Researcher: The target is an ANTAR domain-containing protein from Streptomyces, possibly just one domain of it, and the binder is a nanobody.

Target sequence: MALSGLSGCPSLEPLSVTDLAQDVRRLCAENERLQRALTADAVRNQAVGVLAVLGRVTAEDACRVLREVAQRTGTGLDDLAAGVVRFAQGGDLPDEELGELRRVLDRFTGDARGQEQATTGT

Starting nanobody, numbered sequentially: QVQLVESGGGLVQAGGSLRLSCAASRSIPGIFSMGWYRQAPGKQRELVADITFNGSPKYADSVKGRFTIARDNAKNTAYLQMNSLKPEDTAVYYCNAQLSLSRSDELWGQGTQVTVSS

The two are predicted to dock like this:
Amino acid sequence: MALSGLSGCPSLEPLSVTDLAQDVRRLCAENERLQRALTADAVRNQAVGVLAVLGRVTAEDACRVLREVAQRTGTGLDDLAAGVVRFAQGGDLPDEELGELRRVLDRFTGDARGQEQATTGT
Amino acid sequence: QVQLVESGGGLVQAGGSLRLSCAASRSIPGIFSMGWYRQAPGKQRELVADITFNGSPKYADSVKGRFTIARDNAKNTAYLQMNSLKPEDTAVYYCNAQLSLSRSDELWGQGTQVTVSS
Repeated sequence: MALSGLSGCPSLEPLSVTDLAQDVRRLCAENERLQRALTADAVRNQAVGVLAVLGRVTAEDACRVLREVAQRTGTGLDDLAAGVVRFAQGGDLPDEELGELRRVLDRFTGDARGQEQATTGT
Repeated sequence: QVQLVESGGGLVQAGGSLRLSCAASRSIPGIFSMGWYRQAPGKQRELVADITFNGSPKYADSVKGRFTIARDNAKNTAYLQMNSLKPEDTAVYYCNAQLSLSRSDELWGQGTQVTVSS
């Protein structure tokens, strides 16, 4: 059976049906994995934006805050990010996570304030 | 220069009610939270109630069910309704505003005395 040439994830037969079928399954699984990763990245970026605004810090520092809080609380990064987005939208964020966000954020805000203070005439 | 202006304190009998108000002296965009802390003589200042920009309230266990916090974002004003007051609620009540998620970015009021007689 020659190649069917159909769209999507069809059965393909250039060398052997089994080899092509395995490749199609692997590529479809990889496509699904990549799509999930893109969605997770979008939620993380939304959370970074929320933290940058609420904490008056750069997006780079907000990203570091998010990652450090996830590590400290044992919360998955994607779960924490989704919680931050929901919090901005009127949802609840557990007191432990909110408290850690504020504590870690203060370390980055304190660094920025220290720089400003030194610049303006320590 | 922004100040928090408190009102509504005073003397009340046990079981009575008071309503505290706290307003920013001018409009401040994006206040993260507003709330009250209290300090009785010889004791540490403690959280009473806090409400975030998204309307989520938090209360100390000792006041749950008796106190209600509300916020009018348009007026930059917070209200604390205190019902079923007890002599243990006697303290100076301080308004607090968190201007951002950073804990150090905050304002305090001068405090208003609440006295509950038995």

What is the site like?

Modeller: It is mostly helical, with hydrophobic target residues such as L54, F87 and L105 near the charged R56, R102 and D106. All structures and binding outcomes here are computer predictions, not laboratory measurements.

Researcher: What does S100E+L101Q in the binder's CDR3 do?

Modeller: It gives a far poorer predicted binder, with no reliable pose. Binder S100 lay against target R56, and binder L101 against target L54, R102 and L105. Glutamine may be too polar there, though either substitution could be responsible.

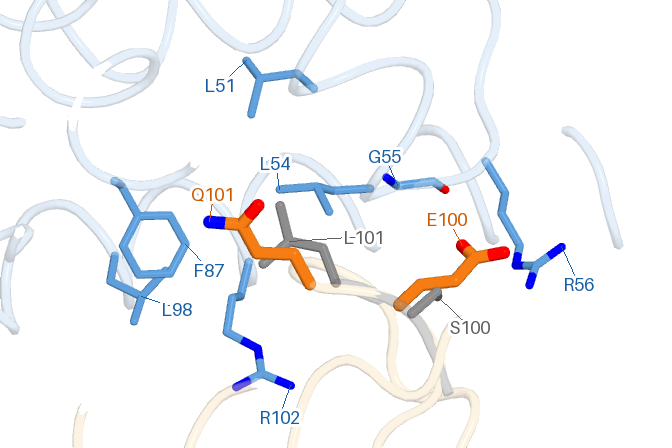
S100E+L101Q overlaid on the earlier pose near target L54 and R56, with old side chains gray, new ones orange and target residues blue. Only one of the repeated predictions is pictured each time, with dashes for its possible hydrogen bonds; a bond that most other predictions lack is treated as absent in the text.

Researcher: And Q98N+S100T+S102D, in the same loop?

Modeller: The predicted effect is strongly negative, and the placement becomes uncertain. Binder Q98 hydrogen-bonded to target R102, and binder S102 to target D106. An aspartate facing D106 could be repelled.

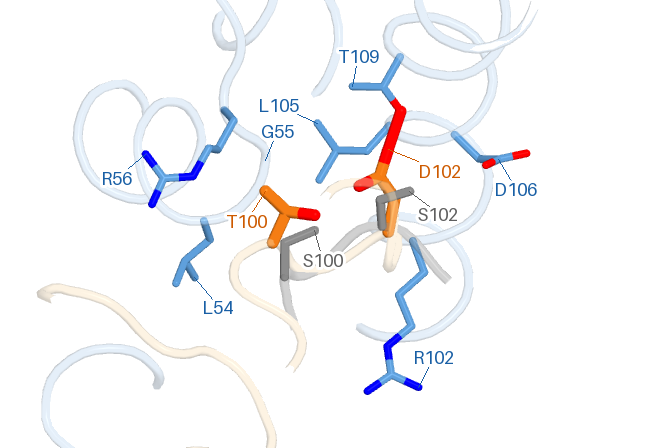
S100T and S102D near target R56 and D106.

Researcher: How about L101G+S104N?

Modeller: This is a much poorer predicted binder, again without a dependable pose. Binder S104 only grazed the target, so removing the well-packed leucine is the likelier cause.

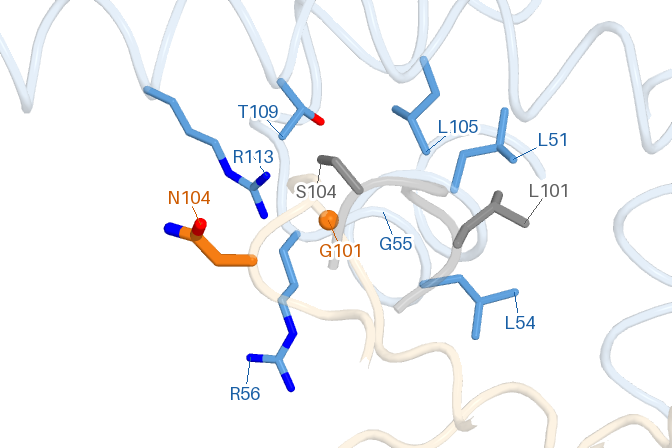
L101G+S104N overlaid on the earlier pose near target L54, L105 and T109.

Researcher: What about L101M alone?

Modeller: It is a better predicted binder and becomes the working design. Methionine keeps the leucine's packing and its backbone hydrogen bonds to target L54 and R102, and also reaches target L51 and L101. Its flexible, unbranched chain probably fills this hydrophobic pocket more fully.

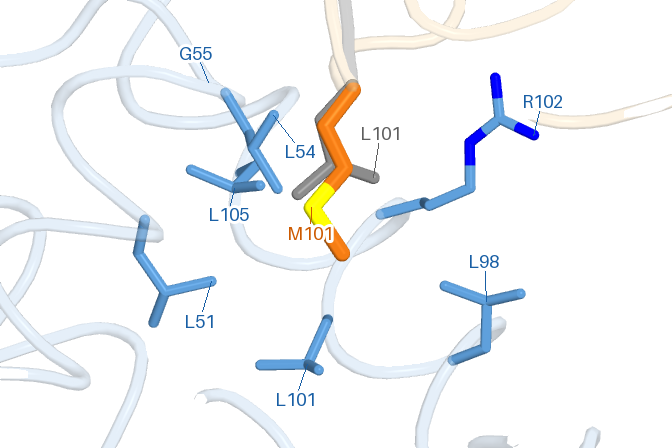
L101M among target L51, L54, L101 and L105.

Researcher: What happens with S56R+R103Q+D105Y?

Modeller: The predicted effect is heavily negative, leaving no trustworthy pose. Binder S56, in CDR2, hydrogen-bonded to target D92, and binder R103 formed a salt bridge with target D106, while binder D105 was peripheral. The blame cannot be apportioned.

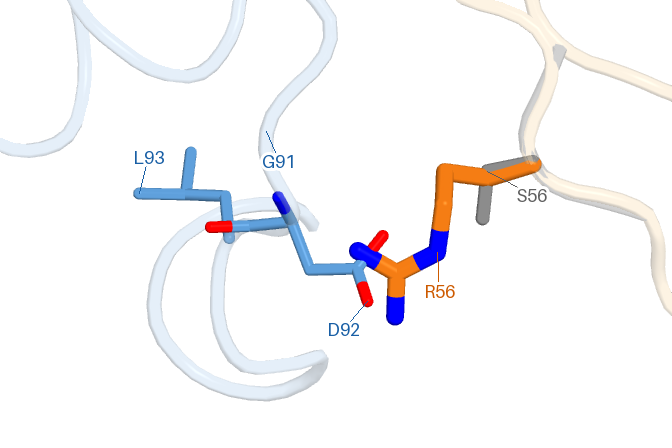
S56R overlaid on the earlier pose near target G91 and D92.

Researcher: And K58N+L99Y?

Modeller: That makes a far poorer predicted binder, with no settled placement. Neutral asparagine cannot keep binder K58's salt bridge to target D95. Tyrosine might also disturb the backbone hydrogen bond from binder L99 to target R56.

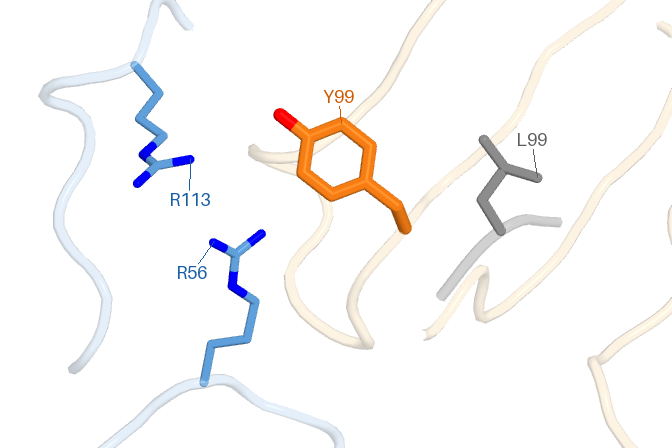
L99Y near target R56 and R113.

Researcher: Where does S100T+R103T+S104K lead?

Modeller: To a better predicted binder, so all three are carried forward. Binder T100 packs on target G55 and R56, as serine did. Binder T103 trades the salt bridge to target D106 for a hydrogen bond and packing, and removes a positive charge near target R103. Binder K104 now lies against D106 and bonds to its backbone. Together these may outweigh losing binder L99's bond to target R56.

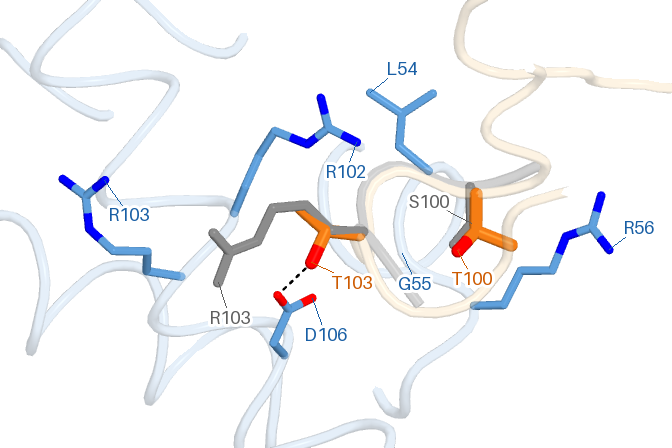
S100T and R103T near target R56, R103 and D106.

Researcher: What does F32W+N54K+S102R do to that design?

Modeller: The predicted effect is strongly negative. Binder W32, in CDR1, adds contact with target L98, but binder K54 loses asparagine's bond to the target F87 backbone. Binder R102 gives up serine's bonds to target D106 and T109 and approaches the like-charged target R56. Binder F53 also leaves target A88. Larger side chains may fit badly here.

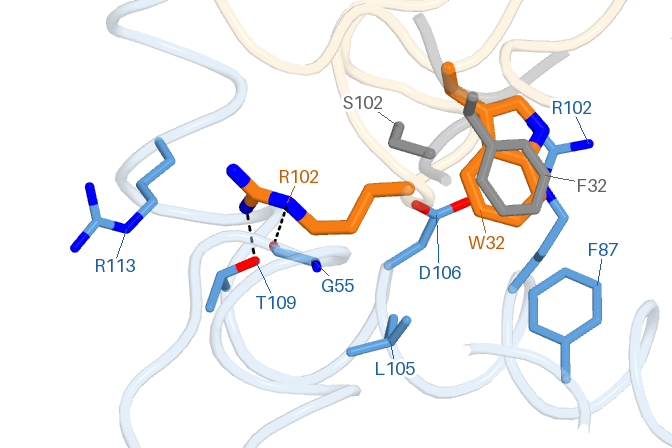
F32W and S102R near target F87, D106 and T109.

Researcher: And M101F by itself?

Modeller: It yields a much poorer predicted binder. The ring keeps the backbone bonds but touches target L98 instead of L105. In CDR2, binder F53 loses target A88 and binder N54 loses target G91, suggesting that the rigid ring shifts the nanobody.

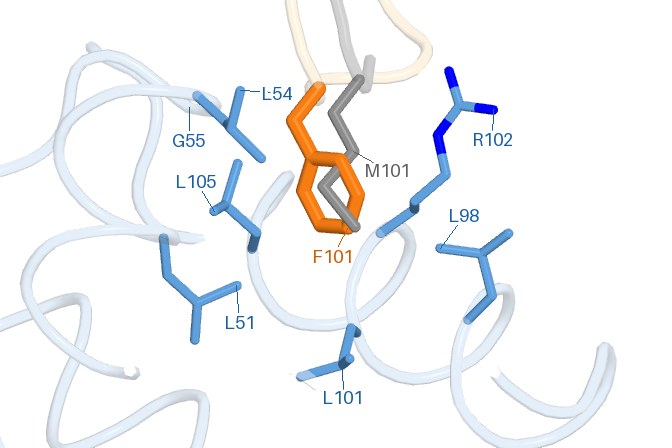
M101F among target L51, L54, L98 and L105.

Researcher: What about T52L+S56N in CDR2?

Modeller: The predicted effect is positive, and both join the working design. Both old residues made only slight contact. Now binder L52 packs on target F87, while binder N56 hydrogen-bonds to target D92 and the backbone of G90 and G91. An amide plausibly suits that exposed glycine backbone, though neither substitution is isolated.

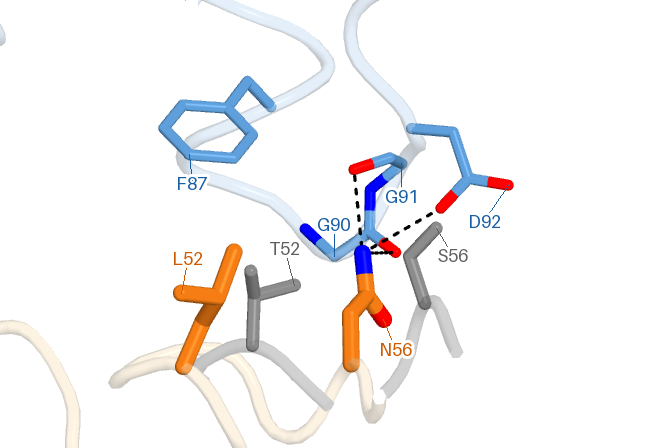
T52L+S56N beside target F87, G90, G91 and D92.

Researcher: How does N56S+S102T+T103R fare?

Modeller: It is a poorer predicted binder. Binder S56 loses the bonds to the target's glycine loop, and binder T102 packs on target L105 and T109 without serine's hydrogen bonds. Binder R103 sits near the like-charged target R102, with no salt bridge to D106. Each could contribute.

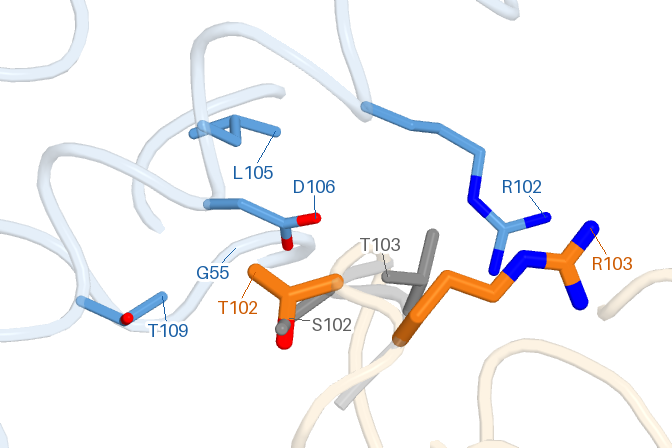
S102T and T103R near target R102, D106 and T109.

Researcher: And M101D+K104H?

Modeller: The predicted effect is severely negative, with no credible pose. Aspartate would put a charge among the target's leucines, which is probably costly. Binder K104, which rested on target D106 and G110, is lost too.

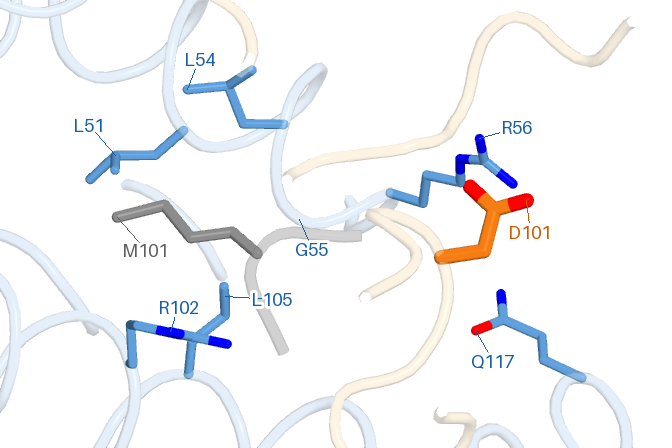
M101D overlaid on the earlier pose near target L51, L54 and L105.

Researcher: What comes of P29D+N54L?

Modeller: A far poorer predicted binder. Binder D29 keeps proline's backbone bond to target R56, but leucine cannot make binder N54's bond to the target F87 backbone. Binder N56 also loses target G90 and D92, and binder F53 loses target A88, so N54 may help seat CDR2.

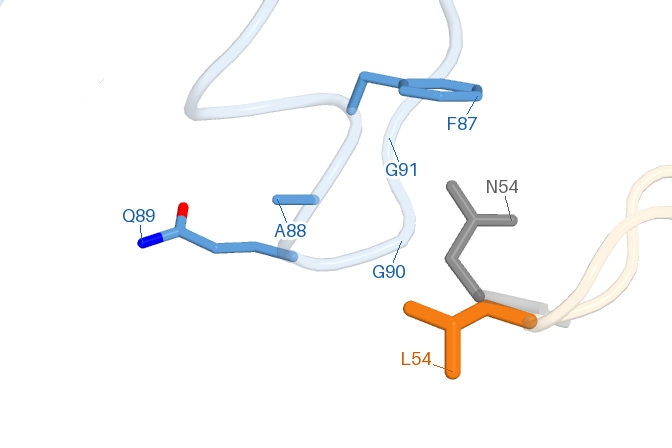
N54L near target F87, A88 and G90.

Researcher: And N54K+K104I?

Modeller: The predicted effect is negative. Binder K54 bonds to the backbone of target G91 instead of F87, while binder N56 loses its backbone partners and binder F53 again leaves target A88. Binder I104 packs on target D106 and T109, losing G110. A new salt bridge from binder D105 to target R113 apparently does not compensate.

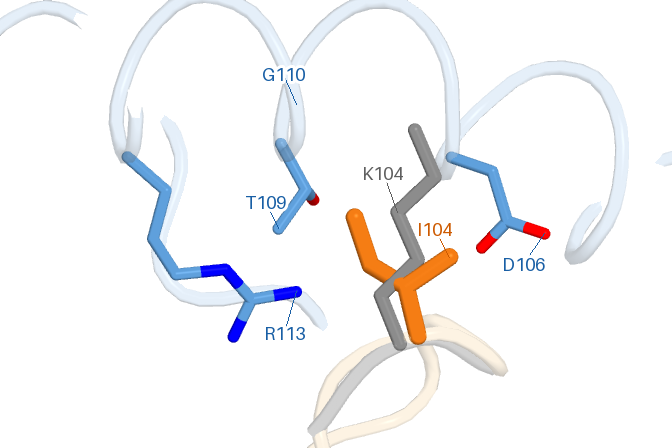
K104I near target D106, T109, G110 and R113.

Researcher: What about F32M+L52T+N56S?

Modeller: This is a much poorer predicted binder that cannot be placed reliably. It undoes the CDR2 gains and removes binder F32's ring from target L54, F87 and R102, probably weakening the packing around F87 from two sides.

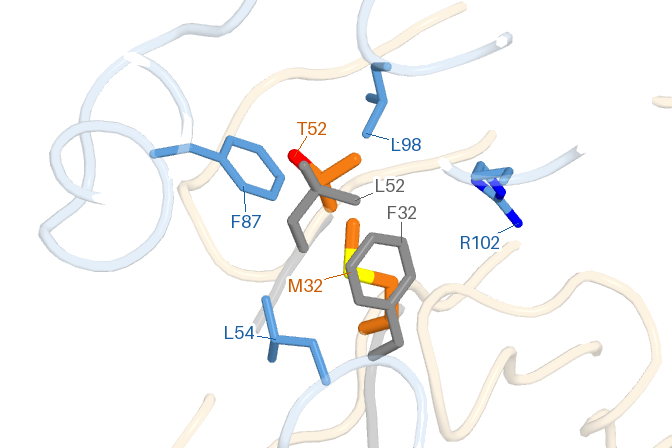
F32M and L52T near target L54, F87 and R102.

Researcher: How does Q98G+T103N compare?

Modeller: The predicted effect is roughly neutral, so the working design stays. Glycine drops binder Q98's hydrogen bond to target R102, and binder N56 loses target G90. But binder N103 bonds to target R102 as well as D106, which may offset those losses.

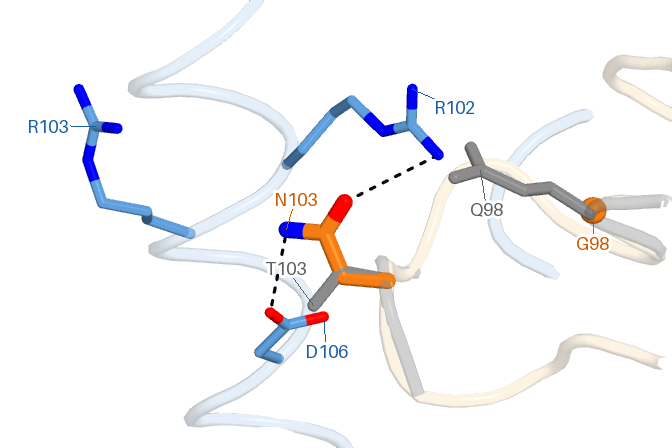
Q98G+T103N near target R102 and D106.

Researcher: And N54T+T100I+M101F?

Modeller: The predicted effect is strongly negative, and no clear pose emerges. M101F was already harmful alone. Threonine may also miss binder N54's bond to the target F87 backbone, and isoleucine may crowd target G55 and R56.

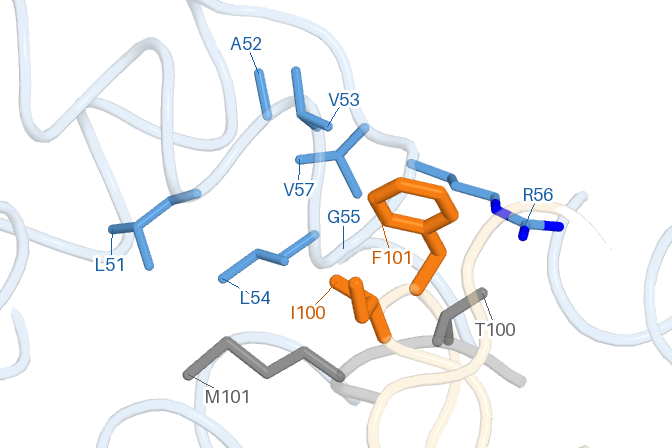
T100I and M101F overlaid on the earlier pose near target L51, L54 and R56.

Researcher: Which design is best overall?

Modeller: The one from the T52L+S56N step, carrying T52L+S56N+S100T+L101M+R103T+S104K. It is a far better predicted binder than the start, with a confidently modelled interface.

Final sequence: QVQLVESGGGLVQAGGSLRLSCAASRSIPGIFSMGWYRQAPGKQRELVADILFNGNPKYADSVKGRFTIARDNAKNTAYLQMNSLKPEDTAVYYCNAQLTMSTKDELWGQGTQVTVSS

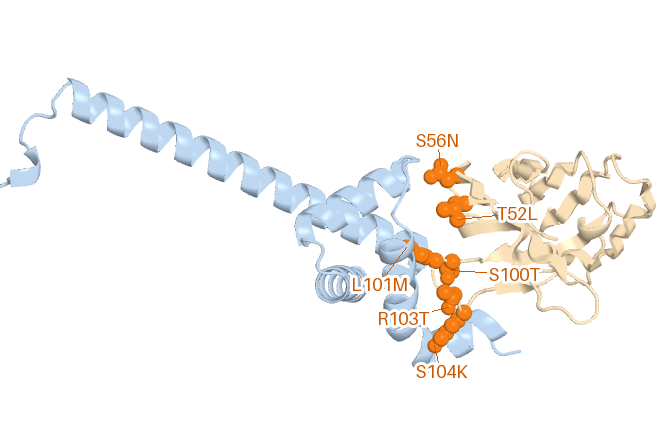
The final complex, with the target pale blue, the binder pale orange and side chains that differ from the start as orange spheres.

Researcher: So what does this target want from a binder?

Modeller: The clearest evidence is at binder position 101, where the predictions favor a flexible hydrophobic side chain among target L51, L54, L101 and L105. Methionine outperforms leucine, and phenylalanine does much worse.

The rest is inferred from combined substitutions. The predictions favor binder F32, L52 and F53 around target F87, amides at binder 54 and 56 for the target's loop from F87 to D92, and binder K58 opposite target D95. In CDR3 they favor threonine at 100, serine at 102 and a small neutral hydrogen-bonding residue at 103, with K104 lying on target D106.

They argue against glycine, polar or charged residues at binder 101, replacing binder N54, charges at binder 102, and arginines close to the target's own.